Interviewer: The target is a bacterial pyridoxamine 5'-phosphate oxidase family protein: MKKIFAILLAAAFVACSSENTPAEQSAPAPVKIDHAAYSSPNAAAQQRVYDYMKGIGVFYIATVDGDQPRVRPFGALHIYEGKMYIITGHKKRVAQQLAANPKVEFCAQKDSEWVRVACTLVEDERVEAKKAYLDAYPHLRGQYNENDDNTAIYYLKDATATFSSFTTADETVKF

The starting design is a 71-residue minibinder: QKMTASERYNKFFKEAKDELKRQLRARSGGAEEFSDDDEEALEDFDDAAQFSFDEDTTSEEMQRRVRALLQ

Predicted starting complex, target first:
Amino acid sequence: MKKIFAILLAAAFVACSSENTPAEQSAPAPVKIDHAAYSSPNAAAQQRVYDYMKGIGVFYIATVDGDQPRVRPFGALHIYEGKMYIITGHKKRVAQQLAANPKVEFCAQKDSEWVRVACTLVEDERVEAKKAYLDAYPHLRGQYNENDDNTAIYYLKDATATFSSFTTADETVKF
Amino acid sequence: QKMTASERYNKFFKEAKDELKRQLRARSGGAEEFSDDDEEALEDFDDAAQFSFDEDTTSEEMQRRVRALLQ
Repeated sequence: MKKIFAILLAAAFVACSSENTPAEQSAPAPVKIDHAAYSSPNAAAQQRVYDYMKGIGVFYIATVDGDQPRVRPFGALHIYEGKMYIITGHKKRVAQQLAANPKVEFCAQKDSEWVRVACTLVEDERVEAKKAYLDAYPHLRGQYNENDDNTAIYYLKDATATFSSFTTADETVKF
Repeated sequence: QKMTASERYNKFFKEAKDELKRQLRARSGGAEEFSDDDEEALEDFDDAAQFSFDEDTTSEEMQRRVRALLQ
């Protein structure tokens, strides 16, 4: 009747051995995106939206935080390599929201007119792209640096802009 | 005295943000880590730089931004 207990003792040694298995595996290398290969399919529409929003001076970006919409003001825009960029910091909550869900909508309004831009925001990590941004906006160098871990720039991809007013039909362009 | 408008703005911005950080730390008894509310104030200060650049922005205007955030 005591032979059963010897079997259980052998099983305990097998369980202890399996916990020393080298389980560490490197995560797969992140897919490197060639940002230089992408540009807006409609440079004229992109320039029109840039001029419209830059002319207003303040625009708002709506992001998603789980199921909660968030919105805050932005003011800097930059066209580089056929892409329109915004700037923020990785430490900001908006950057964390974009990492979880890159789908956004811009809104800019002046008088009785406004534009909405629905798009995906794509982060570009290249130092040269960040430098180009800060060279265009030197007063932002008080808080951003192309060589730090915080400075984050994003370009608009698959964008649909809708221009609206109280007195005209909506006009929609893609860029 | 040959600073550009952007260089003056950046100088005043850095000085004012450093003052904001010092005052937030003093409120927390010298803690190095900022609370969520303090991080929000720092974010609000940073955001003003994106849409309020004016070549004539003064150091006093930057300090007013700090005081408003500390209320």

What does the site look like?

Designer: On the target, Arg72, Pro73, Phe74, Ile87 and Thr88 lie in strands, with Gly75 and Ala76 in a loop. Lys91, Lys92 and Arg93 form a basic stretch, while Tyr137 through Tyr144 supply aromatic and polar groups. Every structure and outcome here is computed, not measured.

Interviewer: In the first trial, what does Tyr9Lys/Glu43Ala do to binding?

Designer: Predicted binding suffers relative to the parent, meaning the best design so far. The binder loses an aromatic ring in helix 1 and an acid in helix 2. Neither version is placed reliably on the target, so contacts cannot explain the drop.

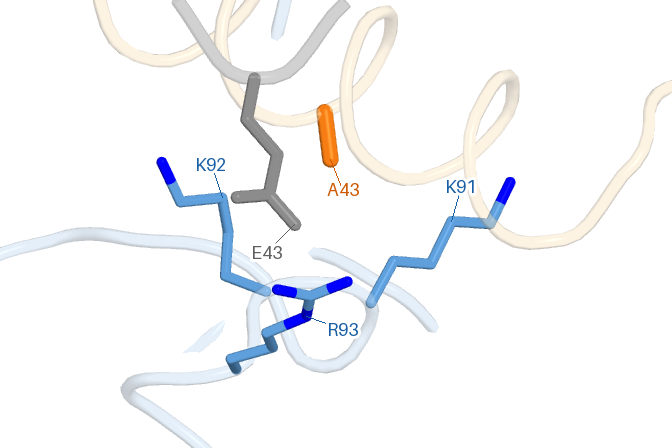
Binder Glu43Ala is shown with target Lys91, Lys92 and Arg93, the old side chain gray, the new one orange and the target's residues blue. Only one of the repeated predictions is pictured each time, with dashes for its possible hydrogen bonds; only those that persist from model to model count as bonds in the text.

Interviewer: How does binding shift, if at all, with Glu43Lys/Asp46Tyr?

Designer: It shifts downward in the prediction. Two helix 2 acids give way to a base and an aromatic ring. Losing negative charge could be costly near a basic site, but without a dependable pose that is only an inference.

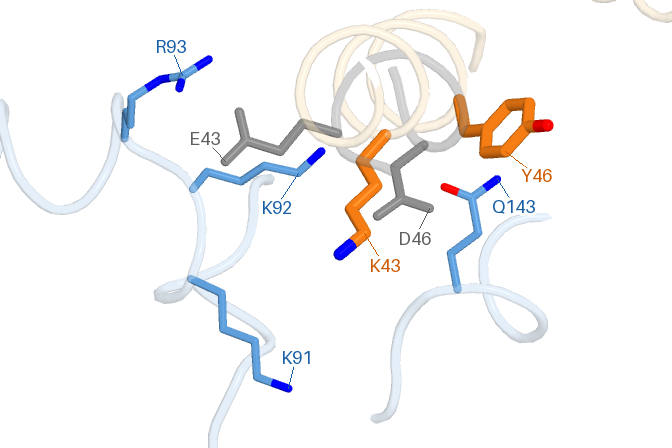
Binder Glu43Lys/Asp46Tyr is shown with target Lys91, Lys92, Arg93 and Gln143.

Interviewer: How would Ser6Phe/Glu43Gly change the interaction?

Designer: It would be expected to weaken it. Helix 1 gains bulk, and helix 2 gains glycine, which tends to destabilise helices. The pose stays uncertain. All three variants lacking binder Glu43 fare worse, though each carries a second substitution.

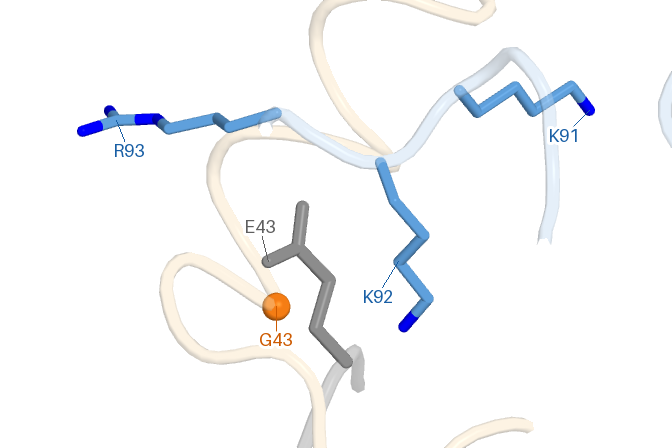
Binder Glu43Gly is shown with target Lys91, Lys92 and Arg93.

Interviewer: What is the effect of Tyr9Ser/Asp47Trp?

Designer: Modelled binding suffers. Helix 1 loses a ring while helix 2 trades a small acid for the largest side chain. With no trustworthy placement, I cannot say which matters.

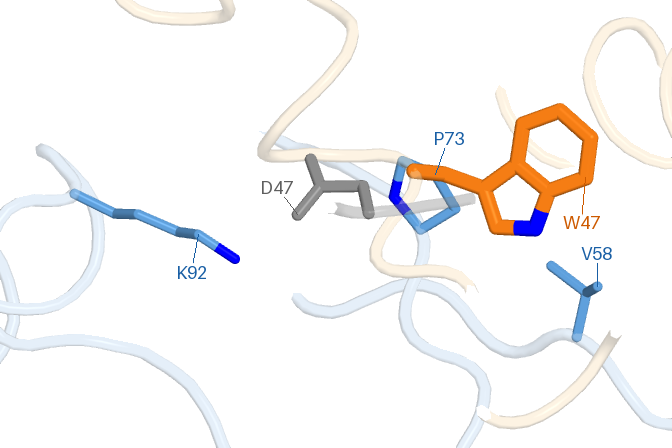
Binder Asp47Trp is shown with target Val58, Pro73 and Lys92.

Interviewer: Does binding shift with Asn10Leu/Glu40Asp?

Designer: It doesn't shift appreciably in the prediction, so the parent stays. This variant does settle into a pose: Asp40 in helix 2 rests against target Arg93 and forms a salt bridge with it, while Leu10 in helix 1 finds no consistent partner. That charge pairing brings no clear overall gain.

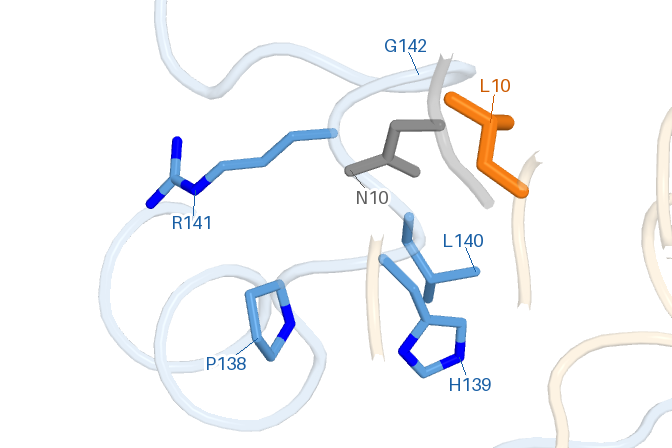
Binder Asn10Leu is shown with target Pro138 through Gly142.

Interviewer: What would Ser6Lys/Asp47Trp do to the interaction?

Designer: It is predicted to weaken it. Tryptophan at binder position 47 now fares poorly alongside two different helix 1 substitutions. It may be too bulky, but there is no reliable pose to confirm that.

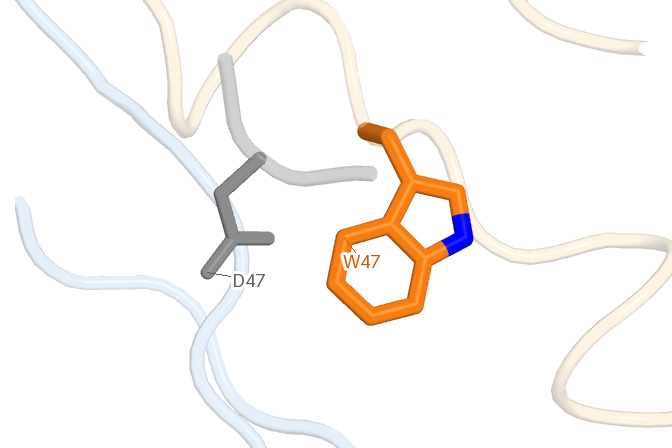
Binder Asp47Trp is shown in an overlay, with no target residue near enough to draw.

Interviewer: Characterise the effect of Phe13Glu/Asp47Ala.

Designer: Computed binding suffers. A hydrophobic ring in helix 1 becomes an acid, and binder position 47 shrinks to a methyl group. The placement remains unresolved, and so does the cause.

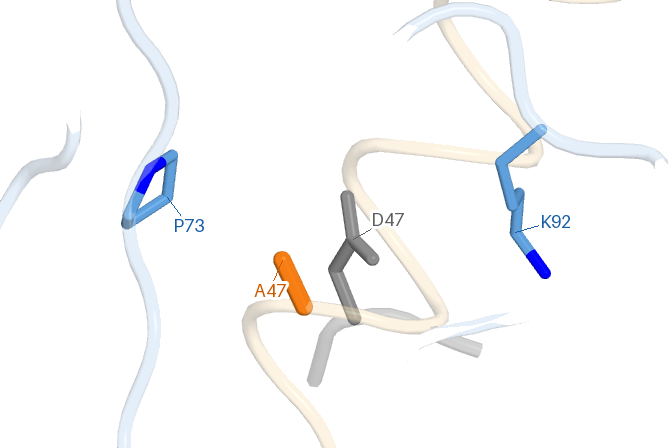
Binder Asp47Ala is shown with target Pro73 and Lys92.

Interviewer: Is there any shift with Phe13Asn/Ala49Leu?

Designer: Predicted binding stays about level. Helix 1 loses hydrophobic bulk and helix 2 gains some, still without a settled pose. The effects could be small or could cancel, and neither substitution is kept.

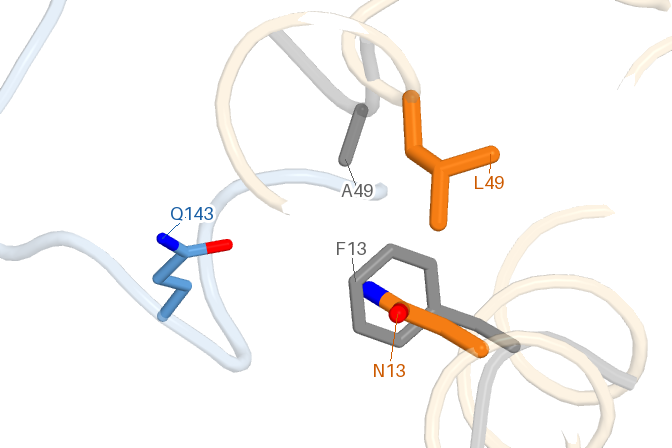
Binder Phe13Asn/Ala49Leu is shown in an overlay with target Gln143.

Interviewer: How would Asn10Ser/Asp47Leu change things?

Designer: It would weaken the modelled interaction, leaving the starting design as parent. No contacts can be assigned with confidence. Tryptophan, alanine and leucine all remove the charge at binder position 47, so removal alone may be insufficient, although their partner substitutions cloud that reading.

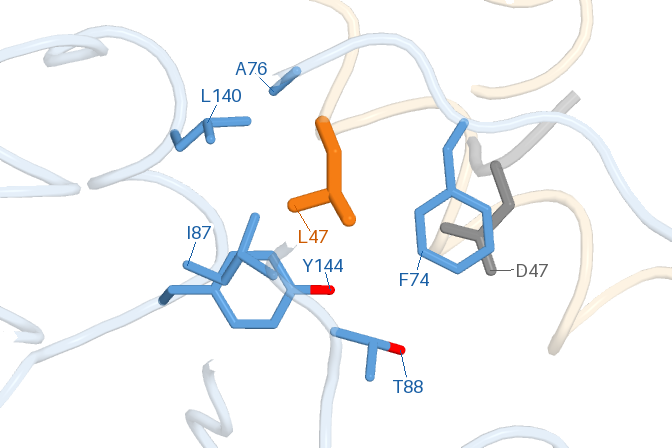
Binder Asp47Leu is shown in an overlay with target Phe74, Ala76, Ile87, Thr88, Leu140 and Tyr144.

Interviewer: What is the effect of Asp47His alone?

Designer: Predicted binding improves greatly, and this becomes the parent. The binder now takes a well-defined pose, with His47 in helix 2 nestled against target Phe74 and Lys92 and hydrogen-bonded to target Thr88.

I infer that this spot suits a modestly sized ring that also has polar atoms. Aspartate offers little packing surface, the alanine and leucine side chains cannot hydrogen-bond, and tryptophan is much larger.

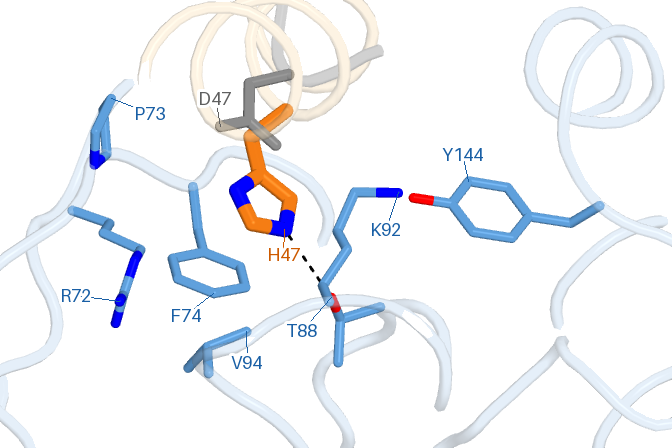
Binder Asp47His is shown with target Arg72, Pro73, Phe74, Thr88, Lys92, Val94 and Tyr144.

Interviewer: How does binding shift, if at all, with Gln50Ile?

Designer: It hardly shifts in the prediction, and glutamine stays. From a binder loop, Gln50 lies against target Phe74, Gly75 and Ala76 and hydrogen-bonds to the backbone of Gly75, Ala76 and Ile87. Isoleucine gives up those bonds and touches target Ala76, Tyr137 and Leu140. Hydrophobic packing plausibly offsets the polar losses, though contacts elsewhere also rearrange.

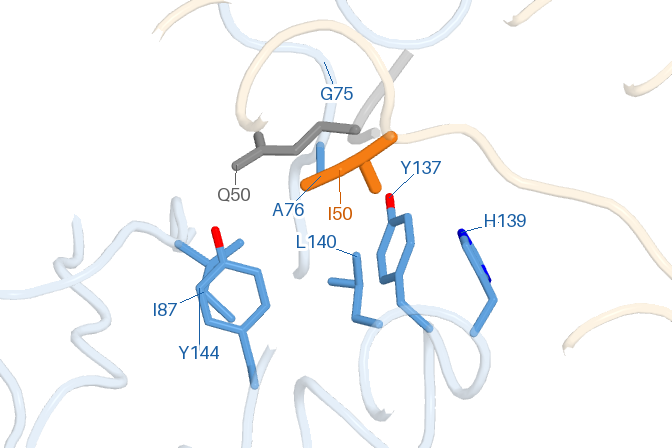
Binder Gln50Ile is shown with target Gly75, Ala76, Ile87, Tyr137, His139, Leu140 and Tyr144.

Interviewer: How would Glu40Lys/Asp46His change the interaction?

Designer: It would weaken it sharply, by prediction. In the parent's helix 2, Glu40 forms salt bridges with target Arg72 and Arg93. Binder Asp46 pairs with target Lys92, touches target Gln143 and makes a backbone hydrogen bond to it. The variant loses its defined pose. Removing both acids and placing lysine near arginines probably spoils the charge match, but the blame cannot be divided.

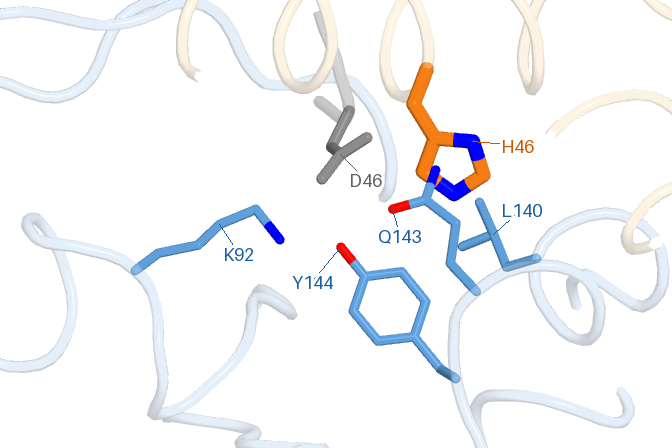
Binder Asp46His is shown in an overlay with target Lys92, Leu140, Gln143 and Tyr144.

Interviewer: What does Phe12Tyr do?

Designer: Computed binding improves, and the substitution is carried forward. Neither ring at this helix 1 position makes lasting contact with the target. Elsewhere, binder Phe13 meets target Gln143, binder Asp44 meets target Pro73, and binder His47 gains a backbone-to-backbone hydrogen bond with target Gly75. The binder's Glu40 salt bridges and Asp46 backbone bond disappear. The added hydroxyl may act indirectly; the contacts don't show how.

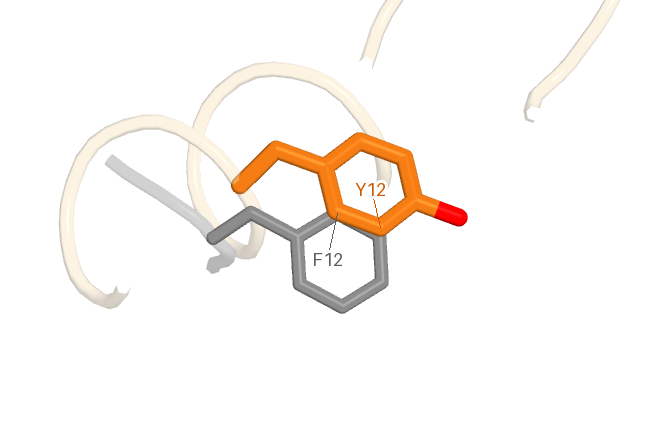
Binder Phe12Tyr is shown, with no target residue near enough to draw.

Interviewer: Does Asp37Ala/Asp56Lys shift binding?

Designer: It shifts predicted binding upward, and both join the parent. Neither position, in helix 2 and a loop respectively, engages the target consistently before or after. Salt bridges appear from binder Glu39 to target Arg93, and from binder Glu40 and Asp44 to target Arg72, while the three contacts gained in the previous trial go. These two acids seem dispensable, though neither substitution can take sole credit.

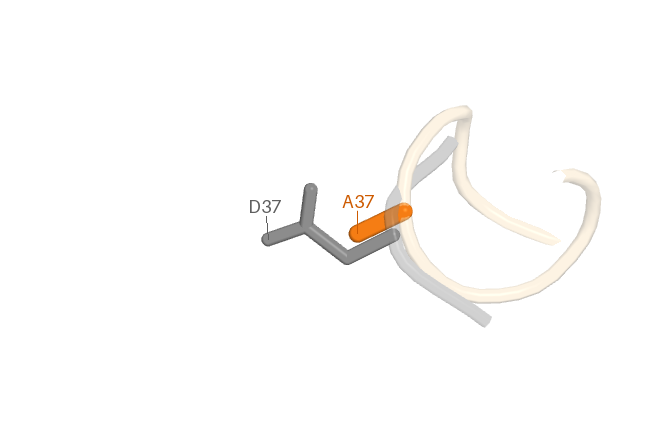
Binder Asp37Ala is shown, with no target residue near enough to draw.

Interviewer: What would Phe53Ile/Val66Phe do to the interaction?

Designer: It would be expected to strengthen it, and both are kept. In a binder loop, Ile53 leans on target His139 as phenylalanine does, while position 66 in helix 3 has no regular target partner either way. The binder's Phe13 contact and His47 backbone bond return, and its Ala48 meets target Pro73. The salt bridges to target Arg72 and a backbone bond to target Gln143 are lost. The binder may sit better, but neither substitution is isolated.

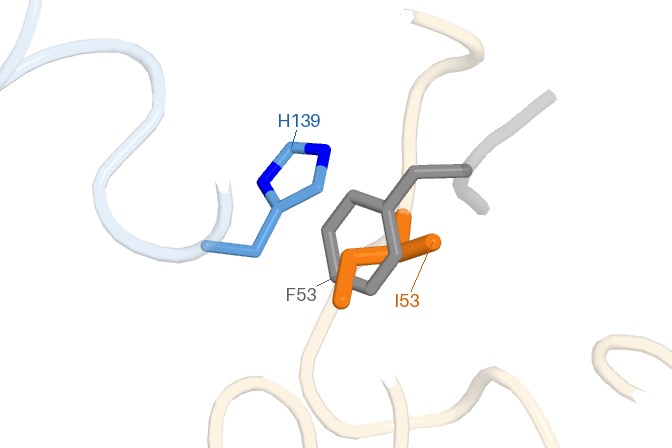
Binder Phe53Ile is shown in an overlay with target His139.

Interviewer: Characterise the effect of Asp46Ala.

Designer: Predicted binding suffers badly, so the parent stays. Binder Asp46 lies against target Lys92 and forms a salt bridge with it; with alanine, no dependable pose remains. Since alanine generally suits helices, the missing charge pair is the likelier cause. That fits the poor results of the variants carrying tyrosine or histidine here.

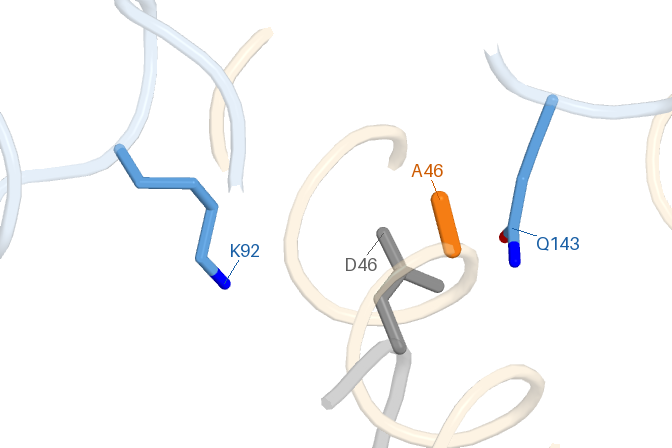
Binder Asp46Ala is shown with target Lys92 and Gln143.

Interviewer: Which design is best overall?

Designer: The one carrying Phe12Tyr/Asp37Ala/Asp47His/Phe53Ile/Asp56Lys/Val66Phe, which has a confidently modelled interface and is predicted to bind far better than the start: QKMTASERYNKYFKEAKDELKRQLRARSGGAEEFSDADEEALEDFDHAAQFSIDEKTTSEEMQRRFRALLQ

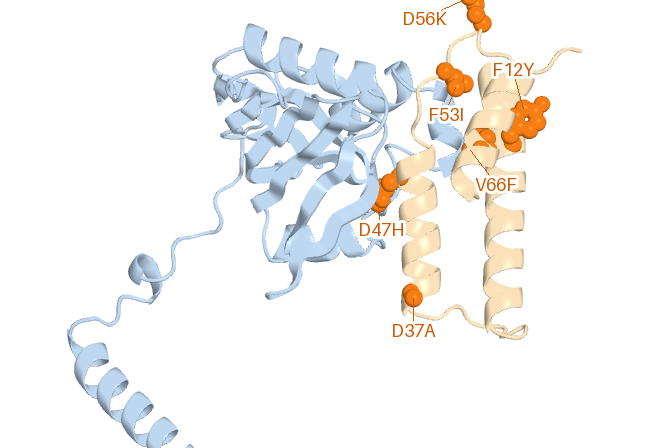
The whole final complex is shown with the target pale blue, the binder pale orange and side chains that differ from the start as orange spheres.

Interviewer: What does this target want from a binder?

Designer: Above all, the predictions favor two helix 2 residues: histidine at 47, packing against target Phe74 and Lys92 while bonding to Thr88, and aspartate at 46, pairing with target Lys92. Single substitutions support both. Binder acids at 36, 40 and 43 also gather around target Arg93.

In the binder's loop, position 50 accepts either glutamine for bonds to the target backbone or isoleucine for packing, and a hydrophobic side chain at 53 meets target His139, as do Ser6, Tyr9 and Asn10 from helix 1. Away from direct contact, the predictions favor binder Tyr12 and the pairs Ala37 with Lys56 and Phe66 with the contacting Ile53.

They argue against removing the binder's acid at 46 and, less certainly because those substitutions come in pairs, against losing Glu43, putting lysine at 40, or placing tryptophan, alanine or leucine at 47.